# Nanobody recognition of a helix-and-loop surface on Mytilus K14165

A surface that sets hydrocarbon side chains among acidic groups and backbone amides poses a problem of compensation: a binder must cover the nonpolar parts while repaying the polar ones for the water it displaces. K14165, from Mytilus, presented such a surface to a nanobody. Binding was never measured; all structures and outcomes here came from computational prediction.

Target sequence: MSFVSQFAQLTDFLYLSSAFAITRERLLDFRITHIINCTLEAPSPNELEIKTTFLQIGDNPQSRLDEYFDKVADEINDVVMQGGNVLVHCLGGVSRSSTICIAYLMKHKKMKLKEAHDFVKSKRRIIRPNIGFWEQLVNYERKLFGSNTVNLIETSTGLIPDIYSDQTKNML

Starting nanobody: EVQLVESGGGLVQAGGSLRLSCAASGSTISNDISGWYRQAPGKQRVVVASITPDGWTSYSNSVKGRFTISRDNAKNTVYLQMNSLKPEDTAVYYCWLFTETLRDYWGQGTQVTVSS

Predicted complex (target, then binder):
Amino acid sequence: MSFVSQFAQLTDFLYLSSAFAITRERLLDFRITHIINCTLEAPSPNELEIKTTFLQIGDNPQSRLDEYFDKVADEINDVVMQGGNVLVHCLGGVSRSSTICIAYLMKHKKMKLKEAHDFVKSKRRIIRPNIGFWEQLVNYERKLFGSNTVNLIETSTGLIPDIYSDQTKNML
Amino acid sequence: EVQLVESGGGLVQAGGSLRLSCAASGSTISNDISGWYRQAPGKQRVVVASITPDGWTSYSNSVKGRFTISRDNAKNTVYLQMNSLKPEDTAVYYCWLFTETLRDYWGQGTQVTVSS
Repeated sequence: MSFVSQFAQLTDFLYLSSAFAITRERLLDFRITHIINCTLEAPSPNELEIKTTFLQIGDNPQSRLDEYFDKVADEINDVVMQGGNVLVHCLGGVSRSSTICIAYLMKHKKMKLKEAHDFVKSKRRIIRPNIGFWEQLVNYERKLFGSNTVNLIETSTGLIPDIYSDQTKNML
Repeated sequence: EVQLVESGGGLVQAGGSLRLSCAASGSTISNDISGWYRQAPGKQRVVVASITPDGWTSYSNSVKGRFTISRDNAKNTVYLQMNSLKPEDTAVYYCWLFTETLRDYWGQGTQVTVSS
């Protein structure tokens, strides 16, 4: 299966993808009513009756995606509660969009960070938020729940989330 | 190996037009997300325009209505038509591909200089 073309269903009403996976057929077939575009660089469709929210944000550790966590998580929840279907995407569907989906699950599904990350990764195996987004998610978890299930650790190759320690040995 | 060769840059007076071309090899652009970035001296490289395999396009706010991205799949070439050029459009313009392997590829750049 090509992960770049995957249109991952996270919940009954929430989808995560790359920009490659977005086709007119899929948007219609899955009855997507709202798009959260988490990029500066990737187009979103503008010829359908789909409401699009743009998070004009780059995929680098210095980008402040956390400034959007509450607002976008609430927007996703409001759309879903009104019977809409939401697509969250970025360029590769790996870092920016997965981070937003994790934040939504934490806030509105009450999933702690490790659980939310593992859930999204079970649906889309290639997700990998950048280290800055991990820092922002760790801080958000503490804000929401008063404690942390993921902590950042130092390694020879830099700072990583502790849940990656075995994976880092295999990847690096 | 993916290679991108830009052409069409140069010196032009404000209000003028240029057409940039990017010939690709080692990848089929109809399957790629492709676009143009630019970098002015001392500034970060920023996206100008992009196009998806399905043909959806995006433009930065500073170029909307003046620039048009297009492609010719038979020639494996991406274009940027630049109209109503302004001095602030002066930059090195880079062709960009993002392939299905989730990798970026960049051209070497072509200089565009807009004089007043």

Residues are numbered sequentially along each chain, not by an antibody scheme. Every replacement was made in the nanobody, and each design was compared with the reference, the best design up to that point.

## The three binding loops

L102W enlarged a CDR3 leucine that rested against V4, in a target helix. Predicted affinity worsened sharply. The complex could no longer be placed reliably, so the cause was uncertain, though the indole may have been too bulky.

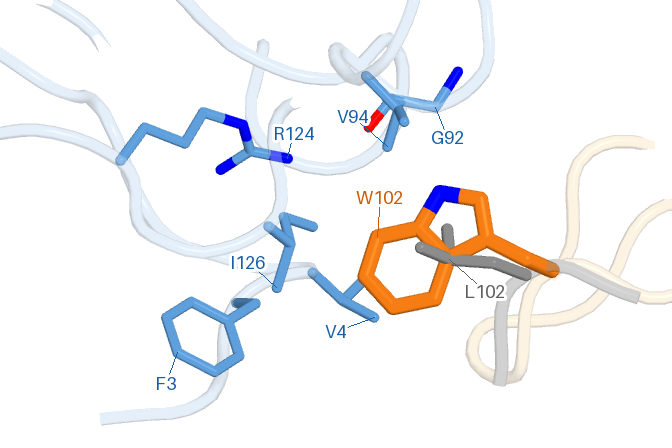
L102W near target V4, G92 and V94, with the old side chain gray, the new one orange and target residues blue. Here and below, any dashes link polar atoms that lie close in one sampled model; only those that persist from model to model count as bonds in the text.

S50R replaced a CDR2 serine that hydrogen-bonded to the backbone of target E41 and lay against target P43. It greatly reduced modelled binding, and no dependable pose emerged. Arginine might seem a natural partner for glutamate, but it probably could not fit where a short hydroxyl had reached the main chain.

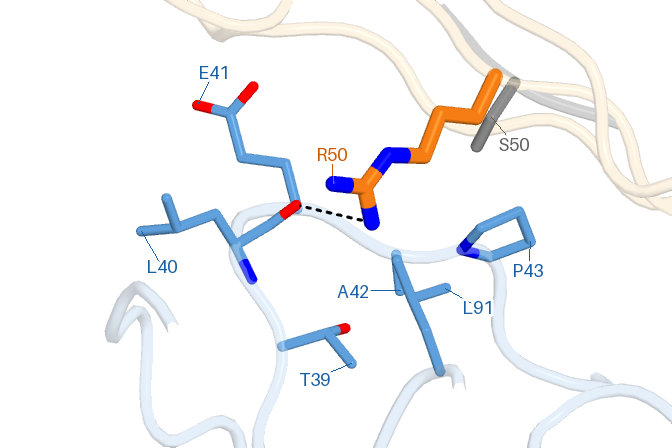
S50R beside target E41, A42 and P43.

I33T/T52K changed a CDR1 isoleucine touching target A19, F20 and L91, and a CDR2 threonine touching target P43. The pair severely weakened the predicted interaction and left the binding geometry unresolved. Both replacements added polarity at nonpolar contacts, and either could have been responsible.

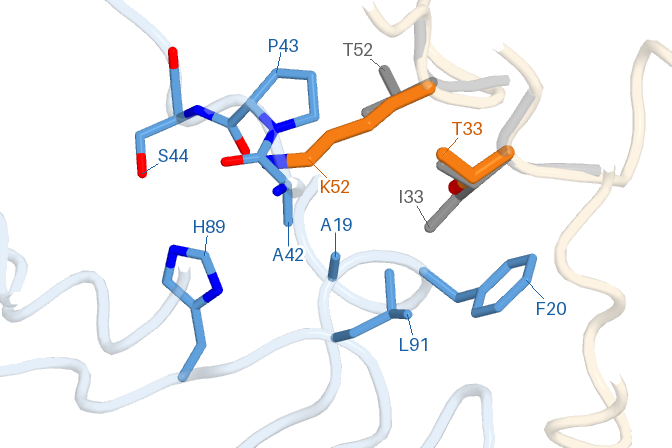
I33T/T52K laid onto the earlier design's pose, near target A19, F20, P43 and L91.

D104S removed a charge from a CDR3 position with no stable target contact. The computed consequence was preserved binding. Serine also made no steady contact, which probably explained the indifference, although binder I33 lost touch with target L91. The starting nanobody remained the reference.

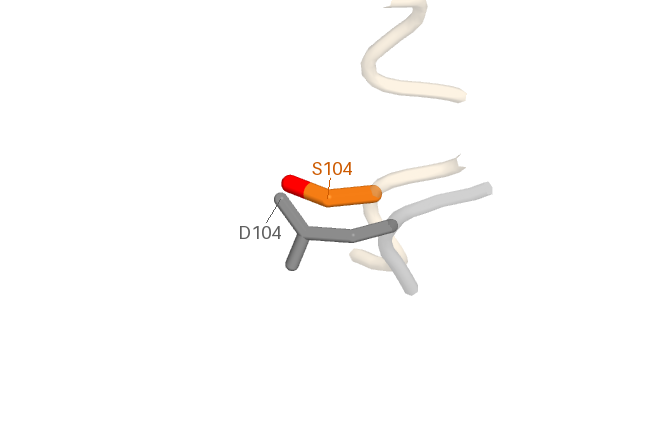
D104S, with no target residue close enough to be drawn.

## CDR2 and its neighbors

D54Q exchanged a CDR2 aspartate lying against target T23 for a longer, neutral amide. The outcome was a predicted gain in binding, and the design became the reference. Glutamine only grazed target F20, I22 and T23, while binder W56 lost its contact with target R24. These contacts did not explain the gain, though an uncharged amide may have been easier to accommodate beside backbone carbonyls.

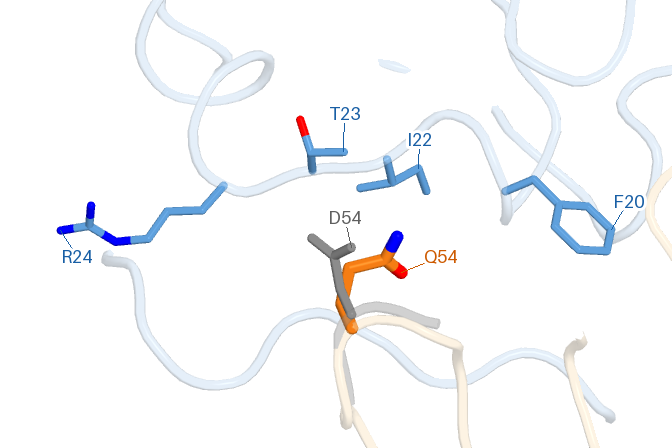
D54Q near target F20, I22, T23 and R24.

P53W replaced a CDR2 proline that only brushed target F20. Modelled affinity worsened. Tryptophan nevertheless lay against target F20 and T23 and hydrogen-bonded to the F20 backbone. Losing proline's restraint on the loop may have cost more than these contacts returned.

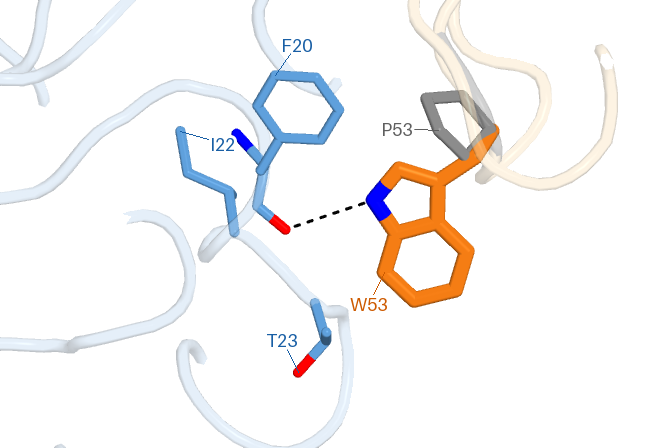
P53W beside target F20, I22 and T23.

I51P/F98L altered a CDR2 isoleucine at the fringe of target P43 and a CDR3 phenylalanine seated on target F20, L91 and G92. Together they cut predicted binding drastically, leaving no trustworthy pose. Proline could have distorted the CDR2 strand, or leucine could have underfilled the ring's place; the design did not distinguish these possibilities.

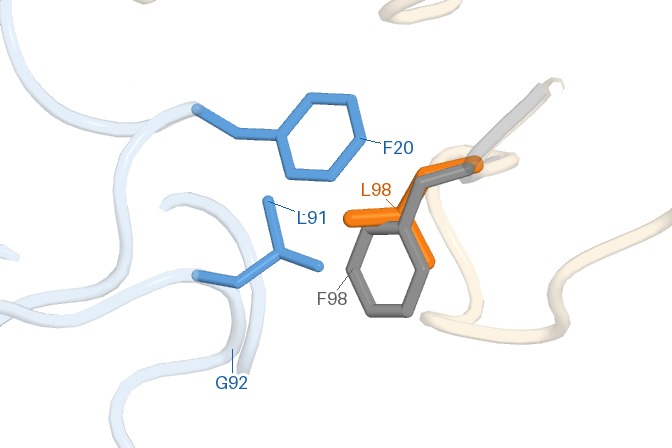
F98L, with the variant laid onto the earlier design's pose, near target F20, L91 and G92.

T52V swapped a hydroxyl for a methyl group on the CDR2 residue touching target P43. It strengthened the computed interaction and was carried forward with D54Q. Valine kept that contact, although binder L102 slipped away from target V4. With nearly the same shape as threonine, it probably offered a better nonpolar match for the proline ring.

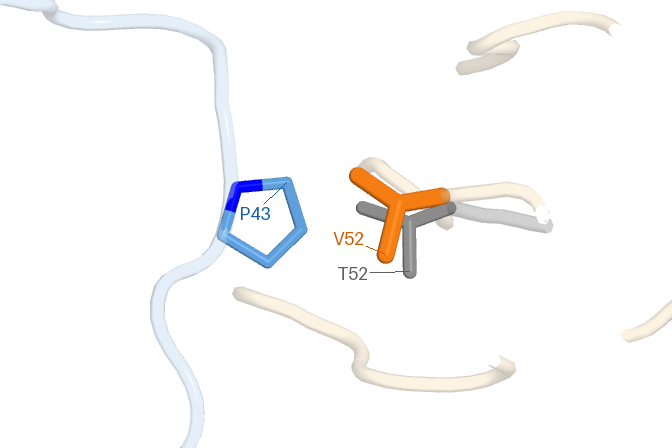
T52V beside target P43.

## The contacts around target F20 and P43

F98Y/T99D added a hydroxyl to the CDR3 ring on target F20, L91 and G92, and made acidic a neighbor that scarcely reached F20. The expected consequence was essentially unchanged binding, and the reference stood. Tyrosine kept all the ring's partners, aspartate stayed marginal, and binder L102 regained target V4. Retaining the aromatic ring appeared to preserve this patch.

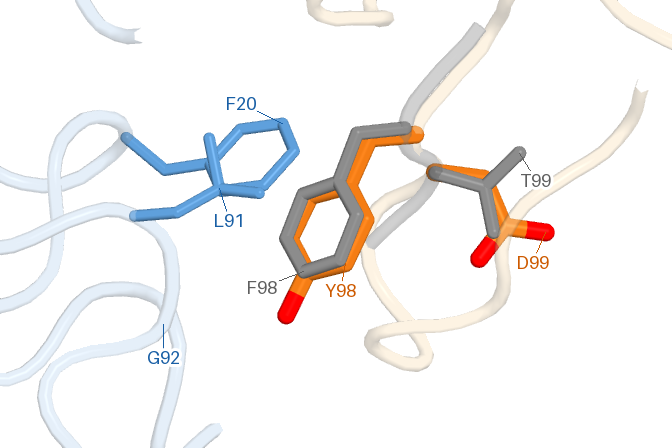
F98Y/T99D near target F20, L91 and G92.

S58L/E100L placed leucines at a CDR2 serine touching target P43 and a CDR3 glutamate touching target V4 and F20. The outcome was a gain in modelled binding, and both joined the reference. L58 lay against P43, L100 kept only F20, and binder L102 returned to V4. Hydrocarbon plausibly suited these nonpolar partners better than a hydroxyl or carboxylate, but neither replacement could be credited alone.

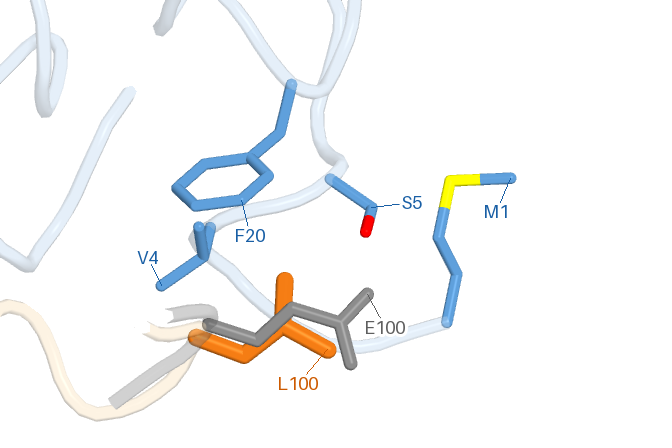
E100L near target M1, V4, S5 and F20.

I33F/S50G enlarged the CDR1 residue on target A19, F20 and L91 and removed the serine side chain that met target E41 and P43. Predicted affinity fell steeply. F33 kept its partners and added target A42, but G50 held no steady contact. Binder Q54 also lost hydrogen bonds to the backbone of target F20 and I22, which it had formed by this stage. Binder W56 left target I22 and gained N46, while binder L58 and L102 picked up target A42 and F20, respectively. The interface seemed to have shifted at the expense of its backbone bonds, through either replacement or both.

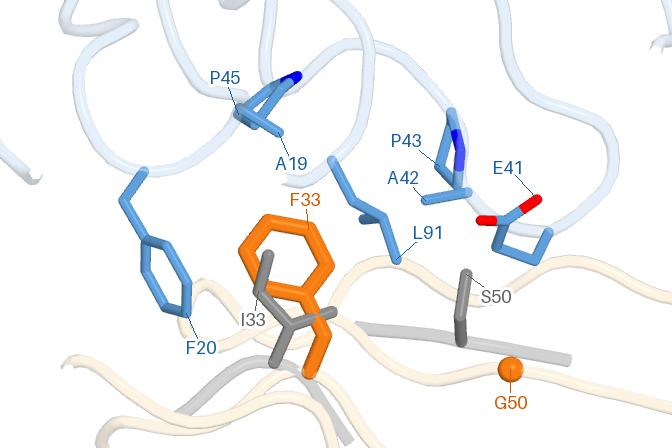
I33F/S50G near target A19, F20, E41, A42, P43 and L91.

T99L made a CDR3 residue at the margin of target F20 more hydrophobic. It left computed binding about as it was and was not retained. Leucine likewise only skimmed F20, while binder I33 lost target A19 and binder F98 lost target G92. Position 99 seemed too peripheral for its chemistry to matter much.

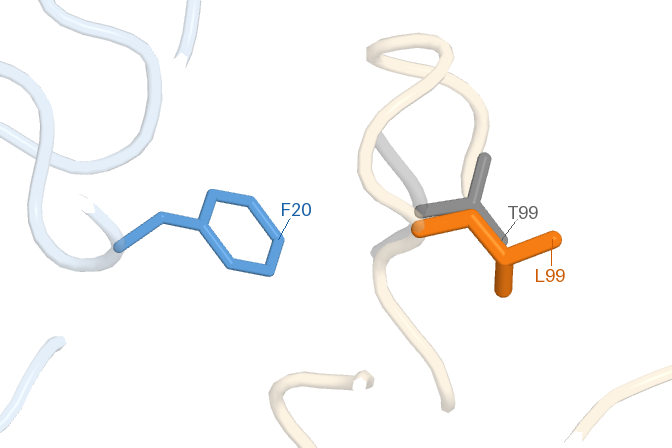
T99L near target F20.

## The target backbone and the CDR3 edge

Q54L removed the amide that hydrogen-bonded to the backbone of target F20 and I22. It weakened the predicted interaction. Leucine simply rested on target T23, much as the original aspartate had. Glutamine's advantage over both probably lay in combining reach with a hydrogen-bond donor.

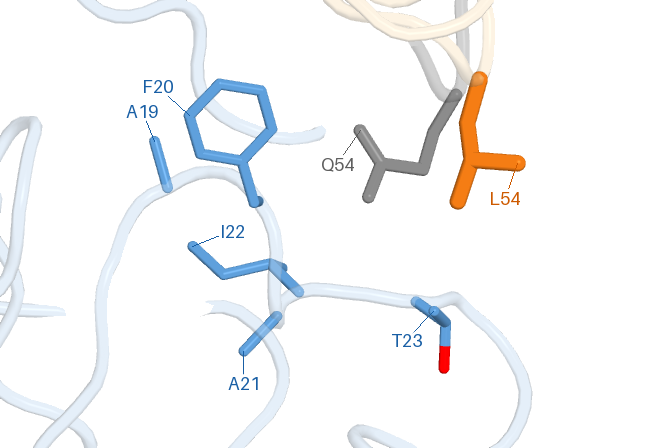
Q54L beside target F20, I22 and T23.

S50V put a branched hydrocarbon in place of the serine bonded to the target E41 backbone and touching P43. The consequence was weaker modelled binding. Valine touched both residues but could not form the bond. Binder Q54 gained a hydrogen bond to the target A19 backbone and binder L58 reached E41, while binder I33 lost A19. The new contacts apparently did not repay the missing hydroxyl.

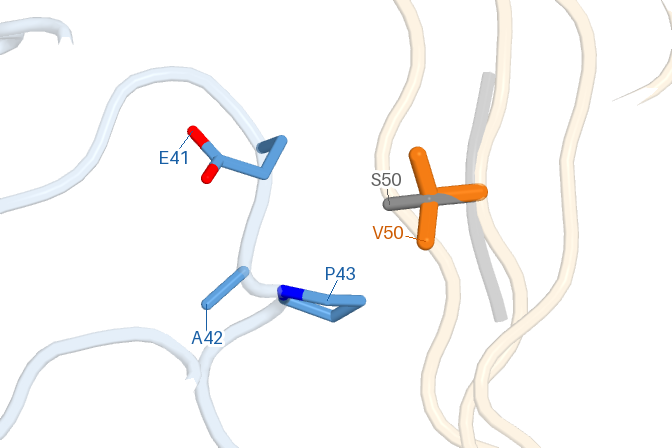
S50V beside target E41, A42 and P43.

S50P substituted a rigid ring for the same serine at target E41 and P43. The outcome was a predicted loss of binding. Proline contacted both without the hydrogen bond, and binder I33 again lost target A19. Every alternative tried here lacked serine's small hydroxyl, suggesting that this bond anchored the interface.

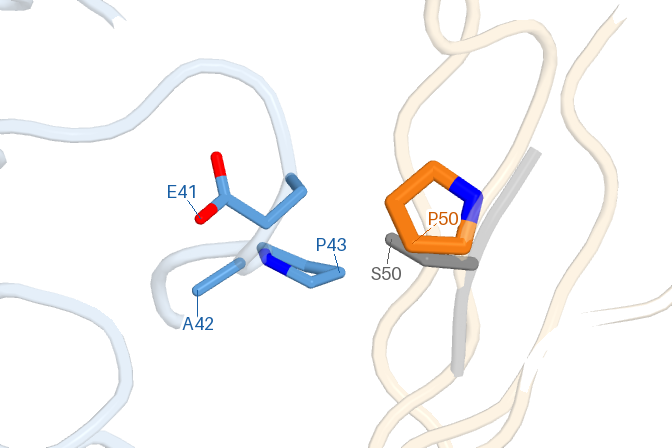
S50P beside target E41, A42 and P43.

L100F made aromatic the CDR3 leucine that lay on target F20. Expected affinity was roughly maintained, so the reference kept leucine. Phenylalanine touched target V4 instead, apparently trading one nonpolar contact for a comparable one.

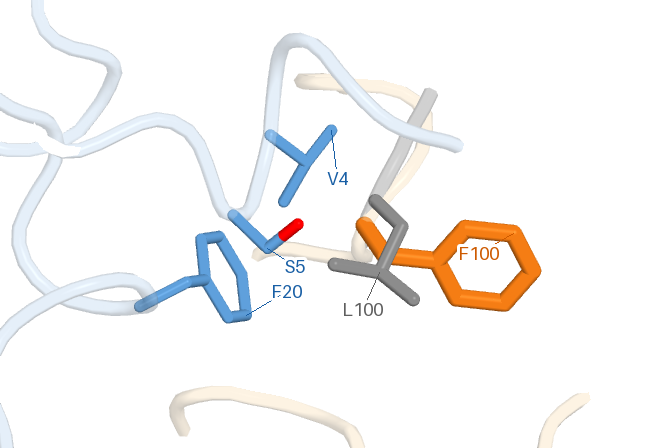
L100F near target V4, S5 and F20.

## What the site asks of a binder

The best design carried T52V/D54Q/S58L/E100L. Its interface was modelled with confidence, and it was predicted to bind far better than the starting nanobody.

Final nanobody: EVQLVESGGGLVQAGGSLRLSCAASGSTISNDISGWYRQAPGKQRVVVASIVPQGWTLYSNSVKGRFTISRDNAKNTVYLQMNSLKPEDTAVYYCWLFTLTLRDYWGQGTQVTVSS

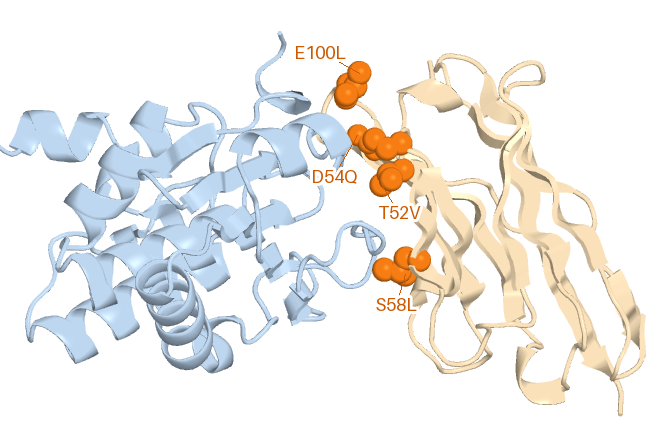
The whole final complex, with the target pale blue, the binder pale orange and side chains that differ from the start as orange spheres.

The predictions favored nonpolar packing held in register by hydrogen bonds to the target backbone. Binder position 50 called for serine, bonded to target E41, and position 54 for glutamine, reaching target F20 and I22. Target P43 suited valine at binder position 52 and accepted leucine at 58. The patch around target F20 and L91 was served by isoleucine at 33, an aromatic ring at 98 and a hydrophobic residue at 100, with leucine at 102 covering target V4.

Binder W56 spanned target I22–R24, S44, P45 and E47, hydrogen-bonding to E47, while binder V47 met target L40 and E41, and binder W96 met target E41 and L91. These were never varied, so their preferences remained untested. Positions 99 and 104 appeared tolerant.

The predictions argued against replacing S50, stripping the amide from Q54, or putting tryptophan at 53 or 102. They also disfavored I33T/T52K, I51P/F98L and I33F/S50G as pairs. Extra contact did not compensate where it came at the cost of a hydrogen bond to the target backbone.